How does a protein grip a site that mixes β-strand backbone with long, charged side chains? Backbone hydrogen bonds need close alignment, while lysine and arginine are flexible and already well served by water. That is the problem posed by this face of a DUF3509 domain-containing protein from Pseudomonadaceae, where a strand runs beside a helix. The binder is a nanobody, numbered sequentially along its chain rather than by an antibody scheme. None of these binders was made or assayed, so every structure and binding effect is a prediction.

Target sequence: MTTPITRNTAMRLASEAFVPYGCKVRSHEADDSFSLTVHDLQGQVVLSIENIQSTQYANPLRLAGVIGQARADLQRQGRNLDPWAMPFIPDPEVLPEAPPVY

Starting nanobody: QVQLVESGGGLVQPGGSLRLSCAASGSLSNISTMGWYRQAPGEQRESVASMTSGGIANYADSVKGRFTISRDNAKNTVALQMNSLKPEDTAVYYCHAEEPGPGEMTYYWGQGTQVTVSS

A model of the two together, with the target as the first chain:
């Protein structure tokens, strides 16, 4: 496993952080960033984070901070989210939930 | 817009069987992966089974041989046949769907259905 979190891995991790809400992730090749929107059951966007840069997502602690703030914002709106945590790992090569088998 | 609707959860004795069903409301012509996750109290959500539109299935090791996923692409439905159920299978089970687009992926979750395996 690489030490930096790749964009695709970060997108997958972020997509699982807002259950039971739906989530759209969109990659941006020009600057190696991605965007995230969270939707309610009616499809209405209830949260949007644009252009999460590699400086924010490649480090697990920074990615956890971005996701954690987004979760707190939704919870402040009175929305219930399933428990989620980025595992706190001394070696950033180990990610939450088993890594995908290629 | 898409809503995933689960059915089939409930209370069952160890060794019993349940069949979960999930349908996507609305017309979806471009779902790549459908599947099932579960979350027990105090645990992180885990993938249980998934199936691609081409019929490739994946299972968590803990359910291989006991659970069978099936999918009807024309109706955008997915089902999970759960046999030989154990108390450790007790969880909320969530339907999951992935919809690709140009440079993007949309993930959908159902509201969850409780499965309780208890003597």
């Amino acid at each position: 496993m690489t030490t930096p979190i790749t964009r695709n891995t970060a997108m997958r991790l972020a997509s699982e952080a807002f259950v039971p809400y739906g989530c759209k992730v969109r990659s941006h090749e020009a600057d190696d960033s991605f965007s995230l929107t969270v939707h309610d059951l009616q499809g209405q966007v209830v949260l949007s984070i644009e252009n999460i840069q590699s400086t924010q997502y490649a480090n697990p602690l920074r990615l956890a901070g971005v996701i954690g703030q987004a979760r707190a914002d939704l919870q402040r709106q009175g929305r219930n989210l399933d428990p989620w945590a980025m595992p706190f790992i001394p070696d950033p090569e180990v990610l939450p939930e088993a890594p995908p088998v290629y | 817009q898409v809503q995933l609707v689960e059915s089939g959860g409930g209370l069952v004795q160890p060794g019993g069987s349940l069949r979960l069903s999930c349908a996507a409301s609305g017309s979806l012509s471009n779902i790549s992966t459908m599947g099932w996750y579960r979350q027990a109290p105090g645990e992180q959500r885990e993938s249980v089974a998934s199936m691609t539109s081409g019929g490739i299935a994946n299972y968590a090791d803990s359910v291989k041989g006991r659970f069978t996923i099936s999918r009807d692409n024309a109706k955008n439905t997915v089902a999970l046949q759960m046999n030989s159920l154990k108390p450790e299978d007790t969880a909320v089970y969530y339907c999951h769907a992935e919809e690709p687009g140009p440079g993007e992926m949309t993930y959908y979750w159902g509201q969850g259905t409780q499965v309780t395996v208890s003597s």

At the outset, the nanobody's CDR3 loop lies along the target strand, with Gly103, Met105 and Tyr107 making backbone hydrogen bonds to target Ser27, Val25 and Cys23, respectively. Binder Glu98 and Glu104 form salt bridges with target Arg12 and Lys24. Each candidate mutates the working design, the best nanobody so far, and is compared with it.

With p.Glu104Tyr and p.Met105Asp in CDR3, computed binding goes down. Tyrosine cannot keep the salt bridge to target Lys24, and aspartate puts a charge where the backbone pairs with target Val25. Either could explain why no reliable pose emerges.

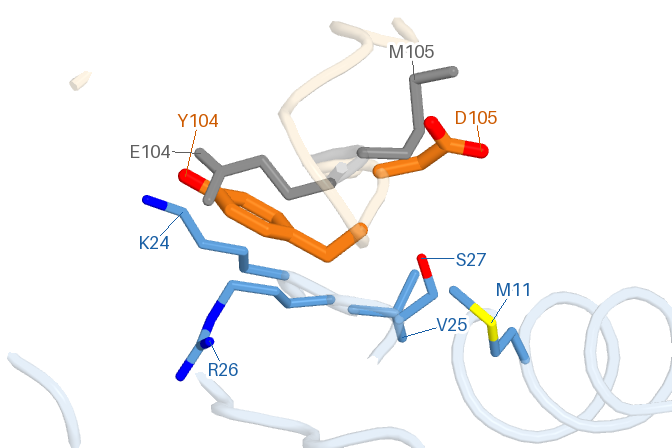
p.Glu104Tyr and p.Met105Asp laid onto the earlier pose near target Lys24, Val25 and Arg26, with old side chains gray, new ones orange and target residues blue. Here and below, any dashes link polar atoms that lie close in one sampled model; only those that persist from model to model count as bonds in the text.

The candidate carrying p.Thr106Arg and p.Tyr107Asp is predicted to bind worse, and its placement is uncertain. Thr106 rested against target Lys24, which might repel an arginine. Aspartate, meanwhile, gives up the ring that covered target Ser15 and Val25.

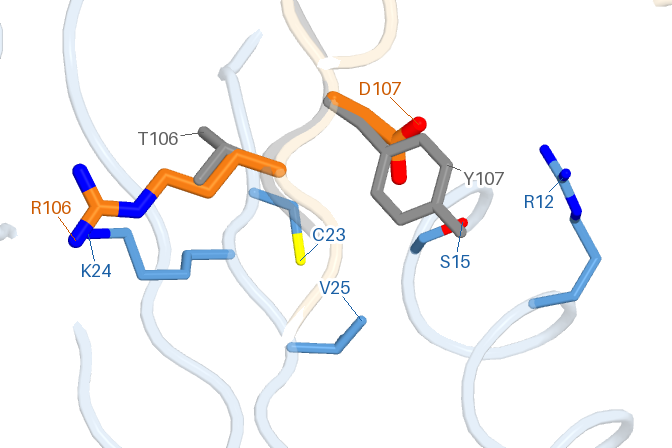
p.Thr106Arg and p.Tyr107Asp laid onto the earlier pose, with target Ser15, Lys24 and Val25.

Combining p.Glu104Asp with p.Met105Ile leaves computed binding about level. The shorter acid still touches target Lys24 and Arg26 but loses the salt bridge, and isoleucine keeps the backbone bond to target Val25. That salt bridge appears dispensable in this combination. The working design stays as it is.

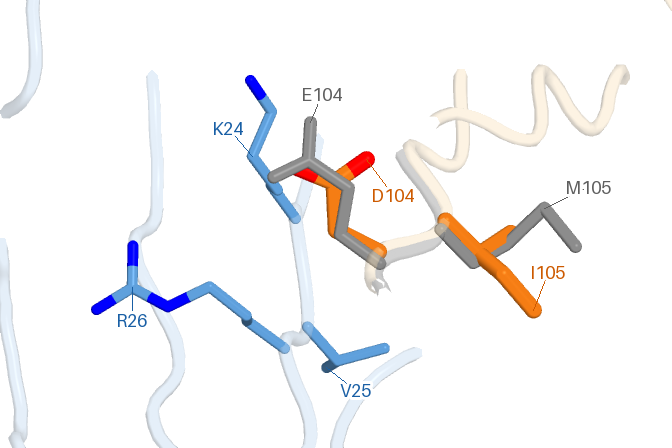
p.Glu104Asp and p.Met105Ile beside target Lys24, Val25 and Arg26.

Together, p.Thr106Ile and p.Tyr107His are inferior by the score. Isoleucine removes a hydroxyl beside target Lys24, and histidine offers target Ser15 and Val25 a smaller, more polar ring. With no dependable pose, the cause remains open.

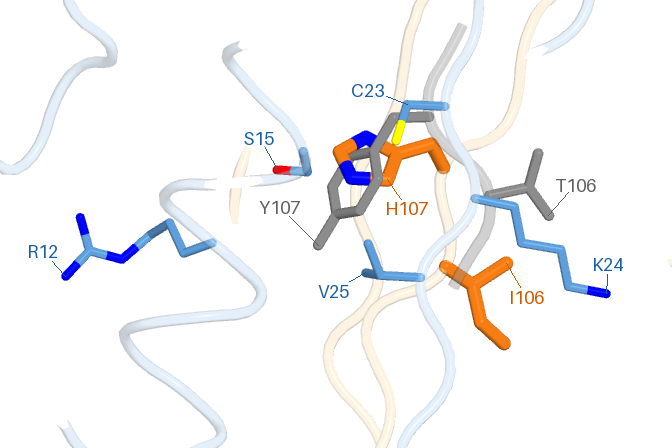
p.Thr106Ile and p.Tyr107His near target Ser15, Lys24 and Val25.

When p.Glu104Asp is paired with p.Tyr107Trp, computed binding goes down and the model finds no convincing arrangement. The shortened acid next to target Lys24 was tolerated alongside Ile105, so suspicion falls on the larger ring near target Ser15, or on the combination.

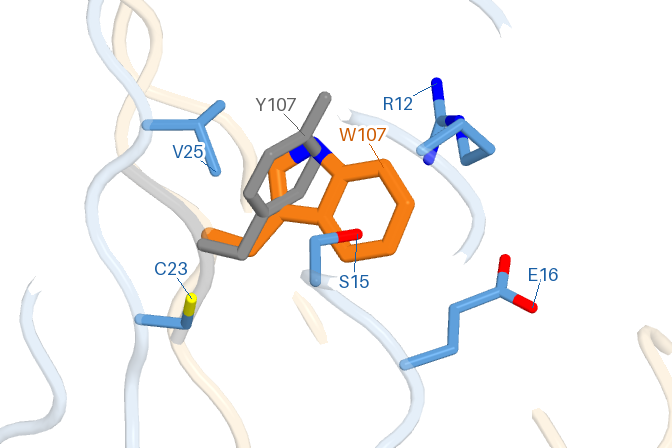
p.Tyr107Trp laid onto the earlier pose, near target Arg12, Ser15 and Val25.

On its own, p.Tyr107Trp is predicted to bind about as well as the working design. The pose changes, however. Tryptophan lies against target Asn8, Met11, Arg12 and Val25, and its backbone pairs with target Val25 instead of Cys23. The bulkier ring seems to be accommodated by a shift along the strand, and it is not carried forward.

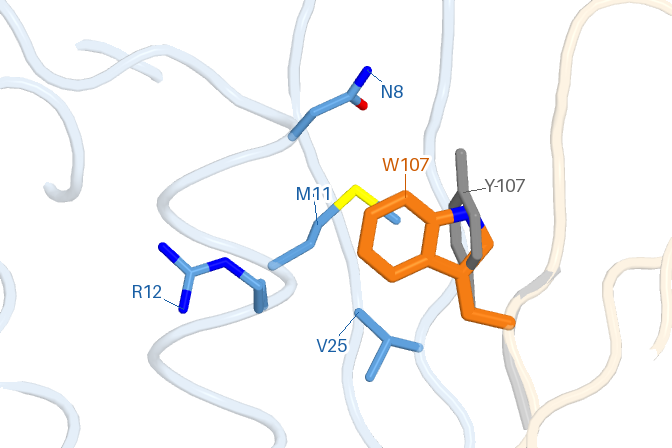
p.Tyr107Trp with the old binder laid onto the new pose, among target Asn8, Met11, Arg12 and Val25.

The CDR1 mutation p.Thr33Ile sends computed binding up. Neither side chain touches the target consistently, so direct contacts do not explain the gain. In the framework, binder Arg45 trades its salt bridge with target Asp82 for a hydrogen bond to the backbone of target Glu16. Binder Tyr94 also meets target Val19, while binder Gln1 leaves target Gly43. Ile33 joins the working design.

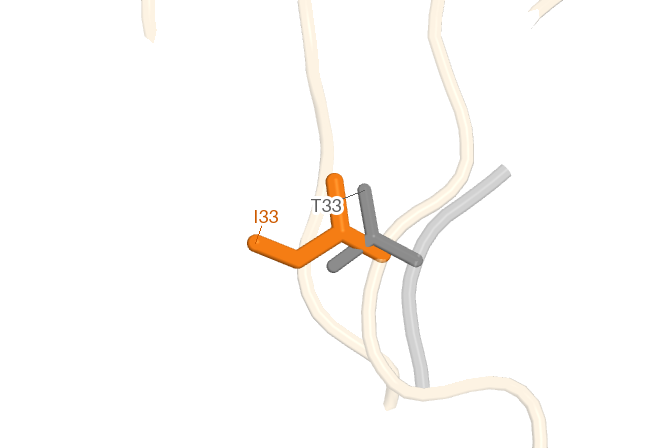
p.Thr33Ile, with no target residue close enough to draw.

A candidate with p.Glu98Leu and p.Tyr107Phe is predicted to bind far worse. Leucine cannot form the salt bridge to target Arg12, and phenylalanine removes the hydroxyl from the ring beside target Ser15. Losing the charge pair is a plausible cause, but there is no trustworthy pose and the two effects cannot be separated.

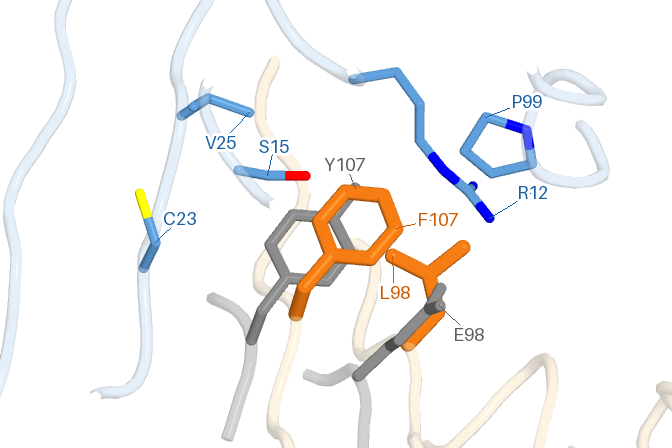
p.Glu98Leu and p.Tyr107Phe near target Arg12, Ser15 and Val25.

With p.Ser32Ala in CDR1 and p.Tyr108Asp in CDR3, the nanobody is superior by the score. Position 32 has no lasting target contact before or after. Tyr108 only grazed target His39, whereas aspartate hydrogen-bonds to it, suggesting that a compact acceptor suits this histidine better than a large ring.

Elsewhere, binder Thr106 gains a hydrogen bond to target Lys24, and binder Gln1 moves from target Gln42 to His39. Binder Tyr37 and Tyr94 lose contacts with target Glu16 and Val19, respectively. Both mutations are kept, though neither can be credited alone.

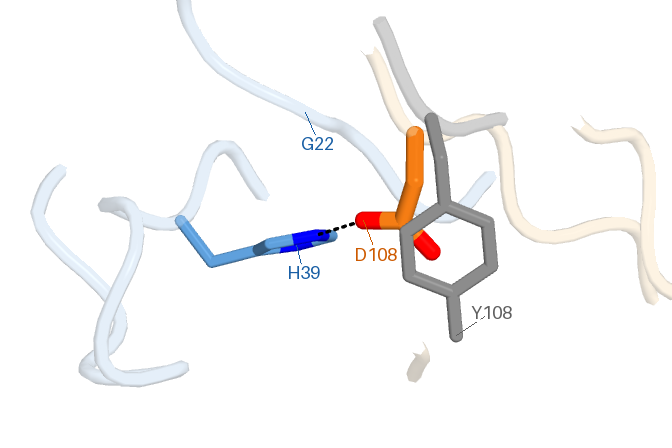
p.Tyr108Asp beside target Gly22 and His39.

Computed binding drops steeply with p.Glu104Asp and p.Thr106Val, leaving no credible pose. Valine has threonine's shape but cannot make its hydrogen bond to target Lys24, and aspartate may fall short of the same lysine. Weakening both polar links at once could be the trouble.

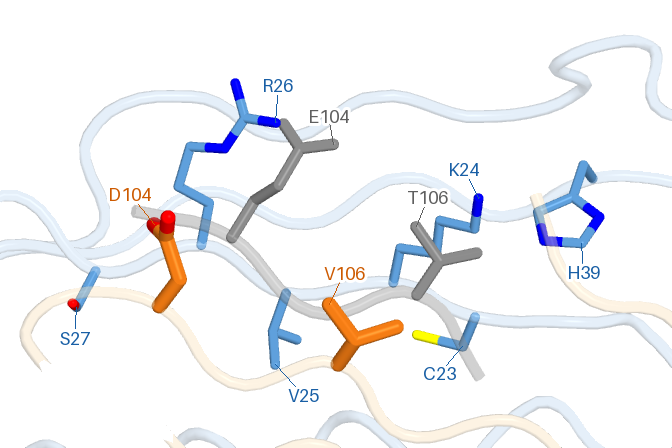
p.Glu104Asp and p.Thr106Val near target Lys24, Val25 and Arg26.

The pair p.Met105Leu and p.Tyr107Gln is predicted to bind far better. Leucine keeps the backbone bond to target Val25 and adds packing against target Arg12, whose long hydrocarbon stem can suit a nonpolar neighbor. Glutamine gives up tyrosine's packing against target Cys23 and Val25, but keeps the Cys23 backbone bond and now hydrogen-bonds to target Ser15 as well as touching it. Both mutations thus add contacts to the helix while preserving the strand pairing, which may explain their joint gain.

There are costs. Target Lys24 loses its salt bridge with binder Glu104, which now pairs with target Arg26, and its hydrogen bond with binder Thr106 gives way to simple packing. Binder Glu98 also sits near the like charge of target Glu16. This candidate becomes the working design.

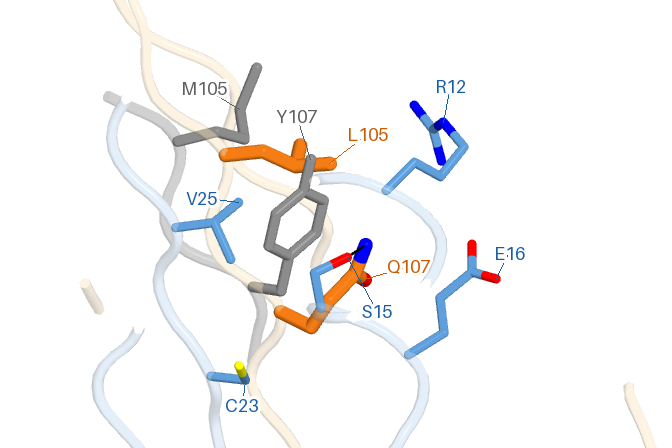
p.Met105Leu and p.Tyr107Gln with target Arg12, Ser15, Cys23 and Val25.

Introducing p.Thr106Tyr and p.Gln107Phe makes the design far inferior by the score. Phenylalanine cannot reproduce glutamine's hydrogen bond to target Ser15, and tyrosine may be too bulky against target Lys24. No well-defined pose is available to check either idea.

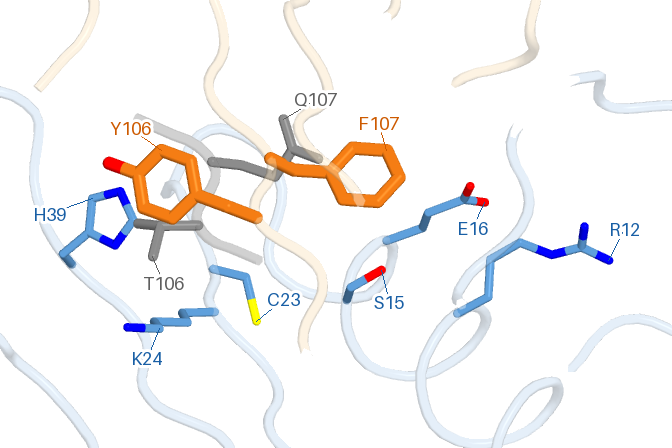
p.Thr106Tyr and p.Gln107Phe near target Ser15, Cys23 and Lys24.

For p.Gly103Tyr with p.Thr106Asp, computed binding goes down sharply and the docking becomes uncertain. Gly103 hydrogen-bonded through its backbone to target Ser27, perhaps using a geometry that a large side chain obstructs. Aspartate might be expected to attract target Lys24, but any such benefit fails to rescue the pair.

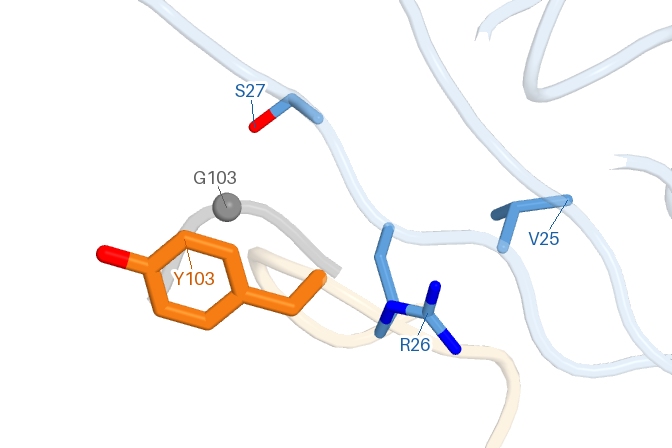
p.Gly103Tyr beside target Val25, Arg26 and Ser27.

The combination of p.Glu104Leu and p.Thr106Ile is predicted to bind much worse, with no settled pose. Leucine forfeits the salt bridge to target Arg26, and isoleucine replaces the threonine against target Lys24. Two greasy side chains probably compensate poorly for the water they would displace around these charges.

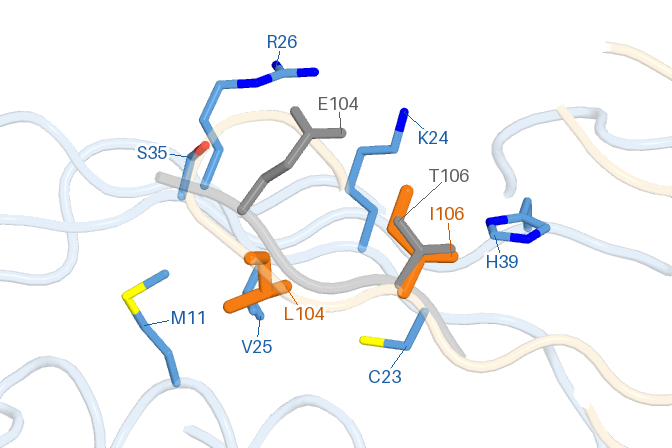
p.Glu104Leu and p.Thr106Ile laid onto the earlier pose, near target Lys24 and Arg26.

The single mutation p.Gln107Gly brings a large fall in computed binding, and the model cannot place the nanobody reliably. Glycine could in principle keep the backbone bond to target Cys23, but it has no side chain to reach target Ser15 and it makes the loop more flexible. Backbone pairing alone seems insufficient here.

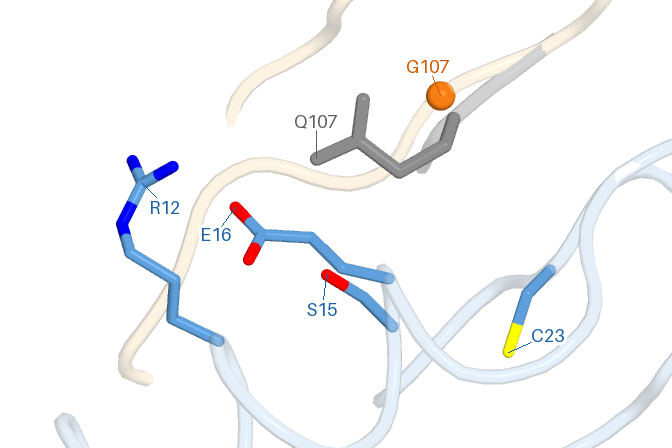
p.Gln107Gly laid onto the earlier pose, near target Ser15 and Cys23.

By the score, p.Glu98Asp with p.Asp108Pro is far inferior, and its pose is unresolved. The shorter acid may struggle to reach target Arg12. Proline removes the side chain that hydrogen-bonded to target His39 and constrains the backbone right beside the paired strand.

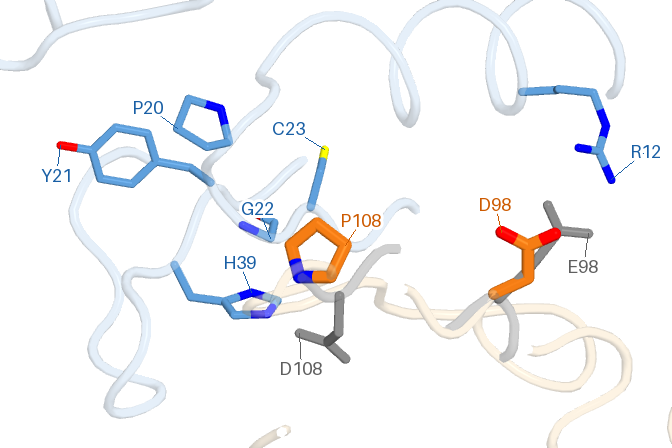
p.Glu98Asp and p.Asp108Pro laid onto the earlier pose, near target Arg12, Cys23 and His39.

With p.Glu104Ser and p.Thr106Gly, the nanobody is predicted to bind far worse. Serine cannot supply a countercharge for target Arg26, and glycine leaves nothing to rest against target Lys24. Smaller side chains fare no better than the greasy pair did, again yielding no dependable pose.

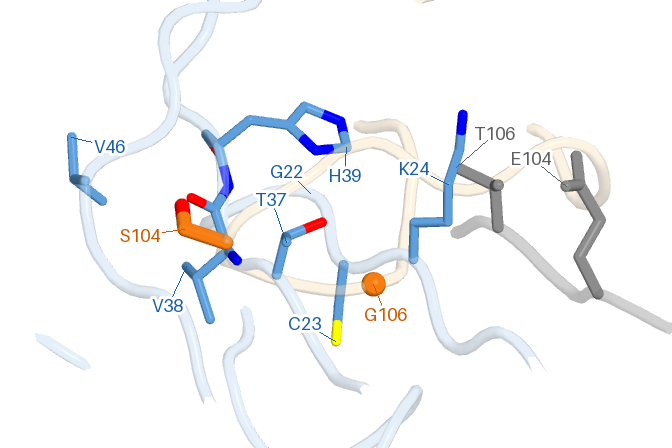
p.Glu104Ser and p.Thr106Gly laid onto the earlier pose, near target Cys23, Lys24 and His39.

The best design overall carries p.Ser32Ala, p.Thr33Ile, p.Met105Leu, p.Tyr107Gln and p.Tyr108Asp. It is predicted to bind far better than the starting nanobody, and its interface is modelled with confidence.

Final nanobody: QVQLVESGGGLVQPGGSLRLSCAASGSLSNIAIMGWYRQAPGEQRESVASMTSGGIANYADSVKGRFTISRDNAKNTVALQMNSLKPEDTAVYYCHAEEPGPGELTQDWGQGTQVTVSS

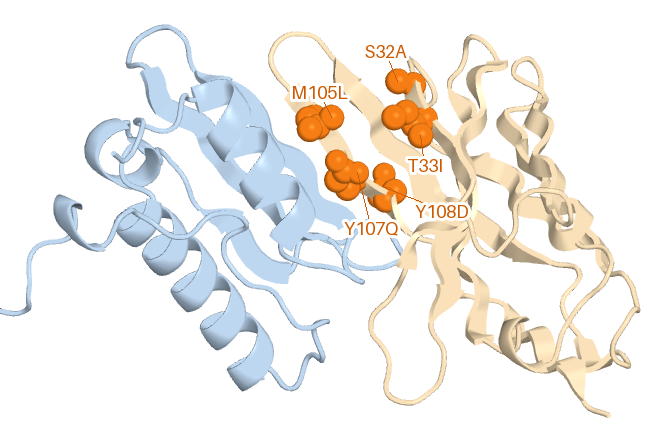
The whole final complex, with the target pale blue, the binder pale orange and the side chains that differ from the start as orange spheres.

For this target, the predictions favor a CDR3 that pairs with the strand, using the backbone of binder positions 103, 105 and 107 to hold target Ser27, Val25 and Cys23. Toward the helix, they favor nonpolar leucine at 105 against target Arg12, together with glutamine at 107, whose amide reaches target Ser15. The preferred design also matches polar partners along the loop: Glu98 with target Arg12, Glu104 with target Arg26, Thr106 against target Lys24, and Asp108 with target His39.

The framework completes the interface. Binder Arg45 and Trp109 cover target Val19, Arg45 again pairs with target Asp82, and binder Gln1 bonds to target His39 and Gly43. Away from direct contact, isoleucine at 33 is favored for reasons the contacts leave unexplained.

The clearest thing to avoid is stripping away the side chain at 107. The predictions also discourage removing the acids at 98 and 104, adding bulk at 103, placing proline at 108 or replacing Thr106. Every candidate that changed that threonine was predicted to bind worse, but all of these latter warnings rest on paired mutations, so they are less certain for any one position.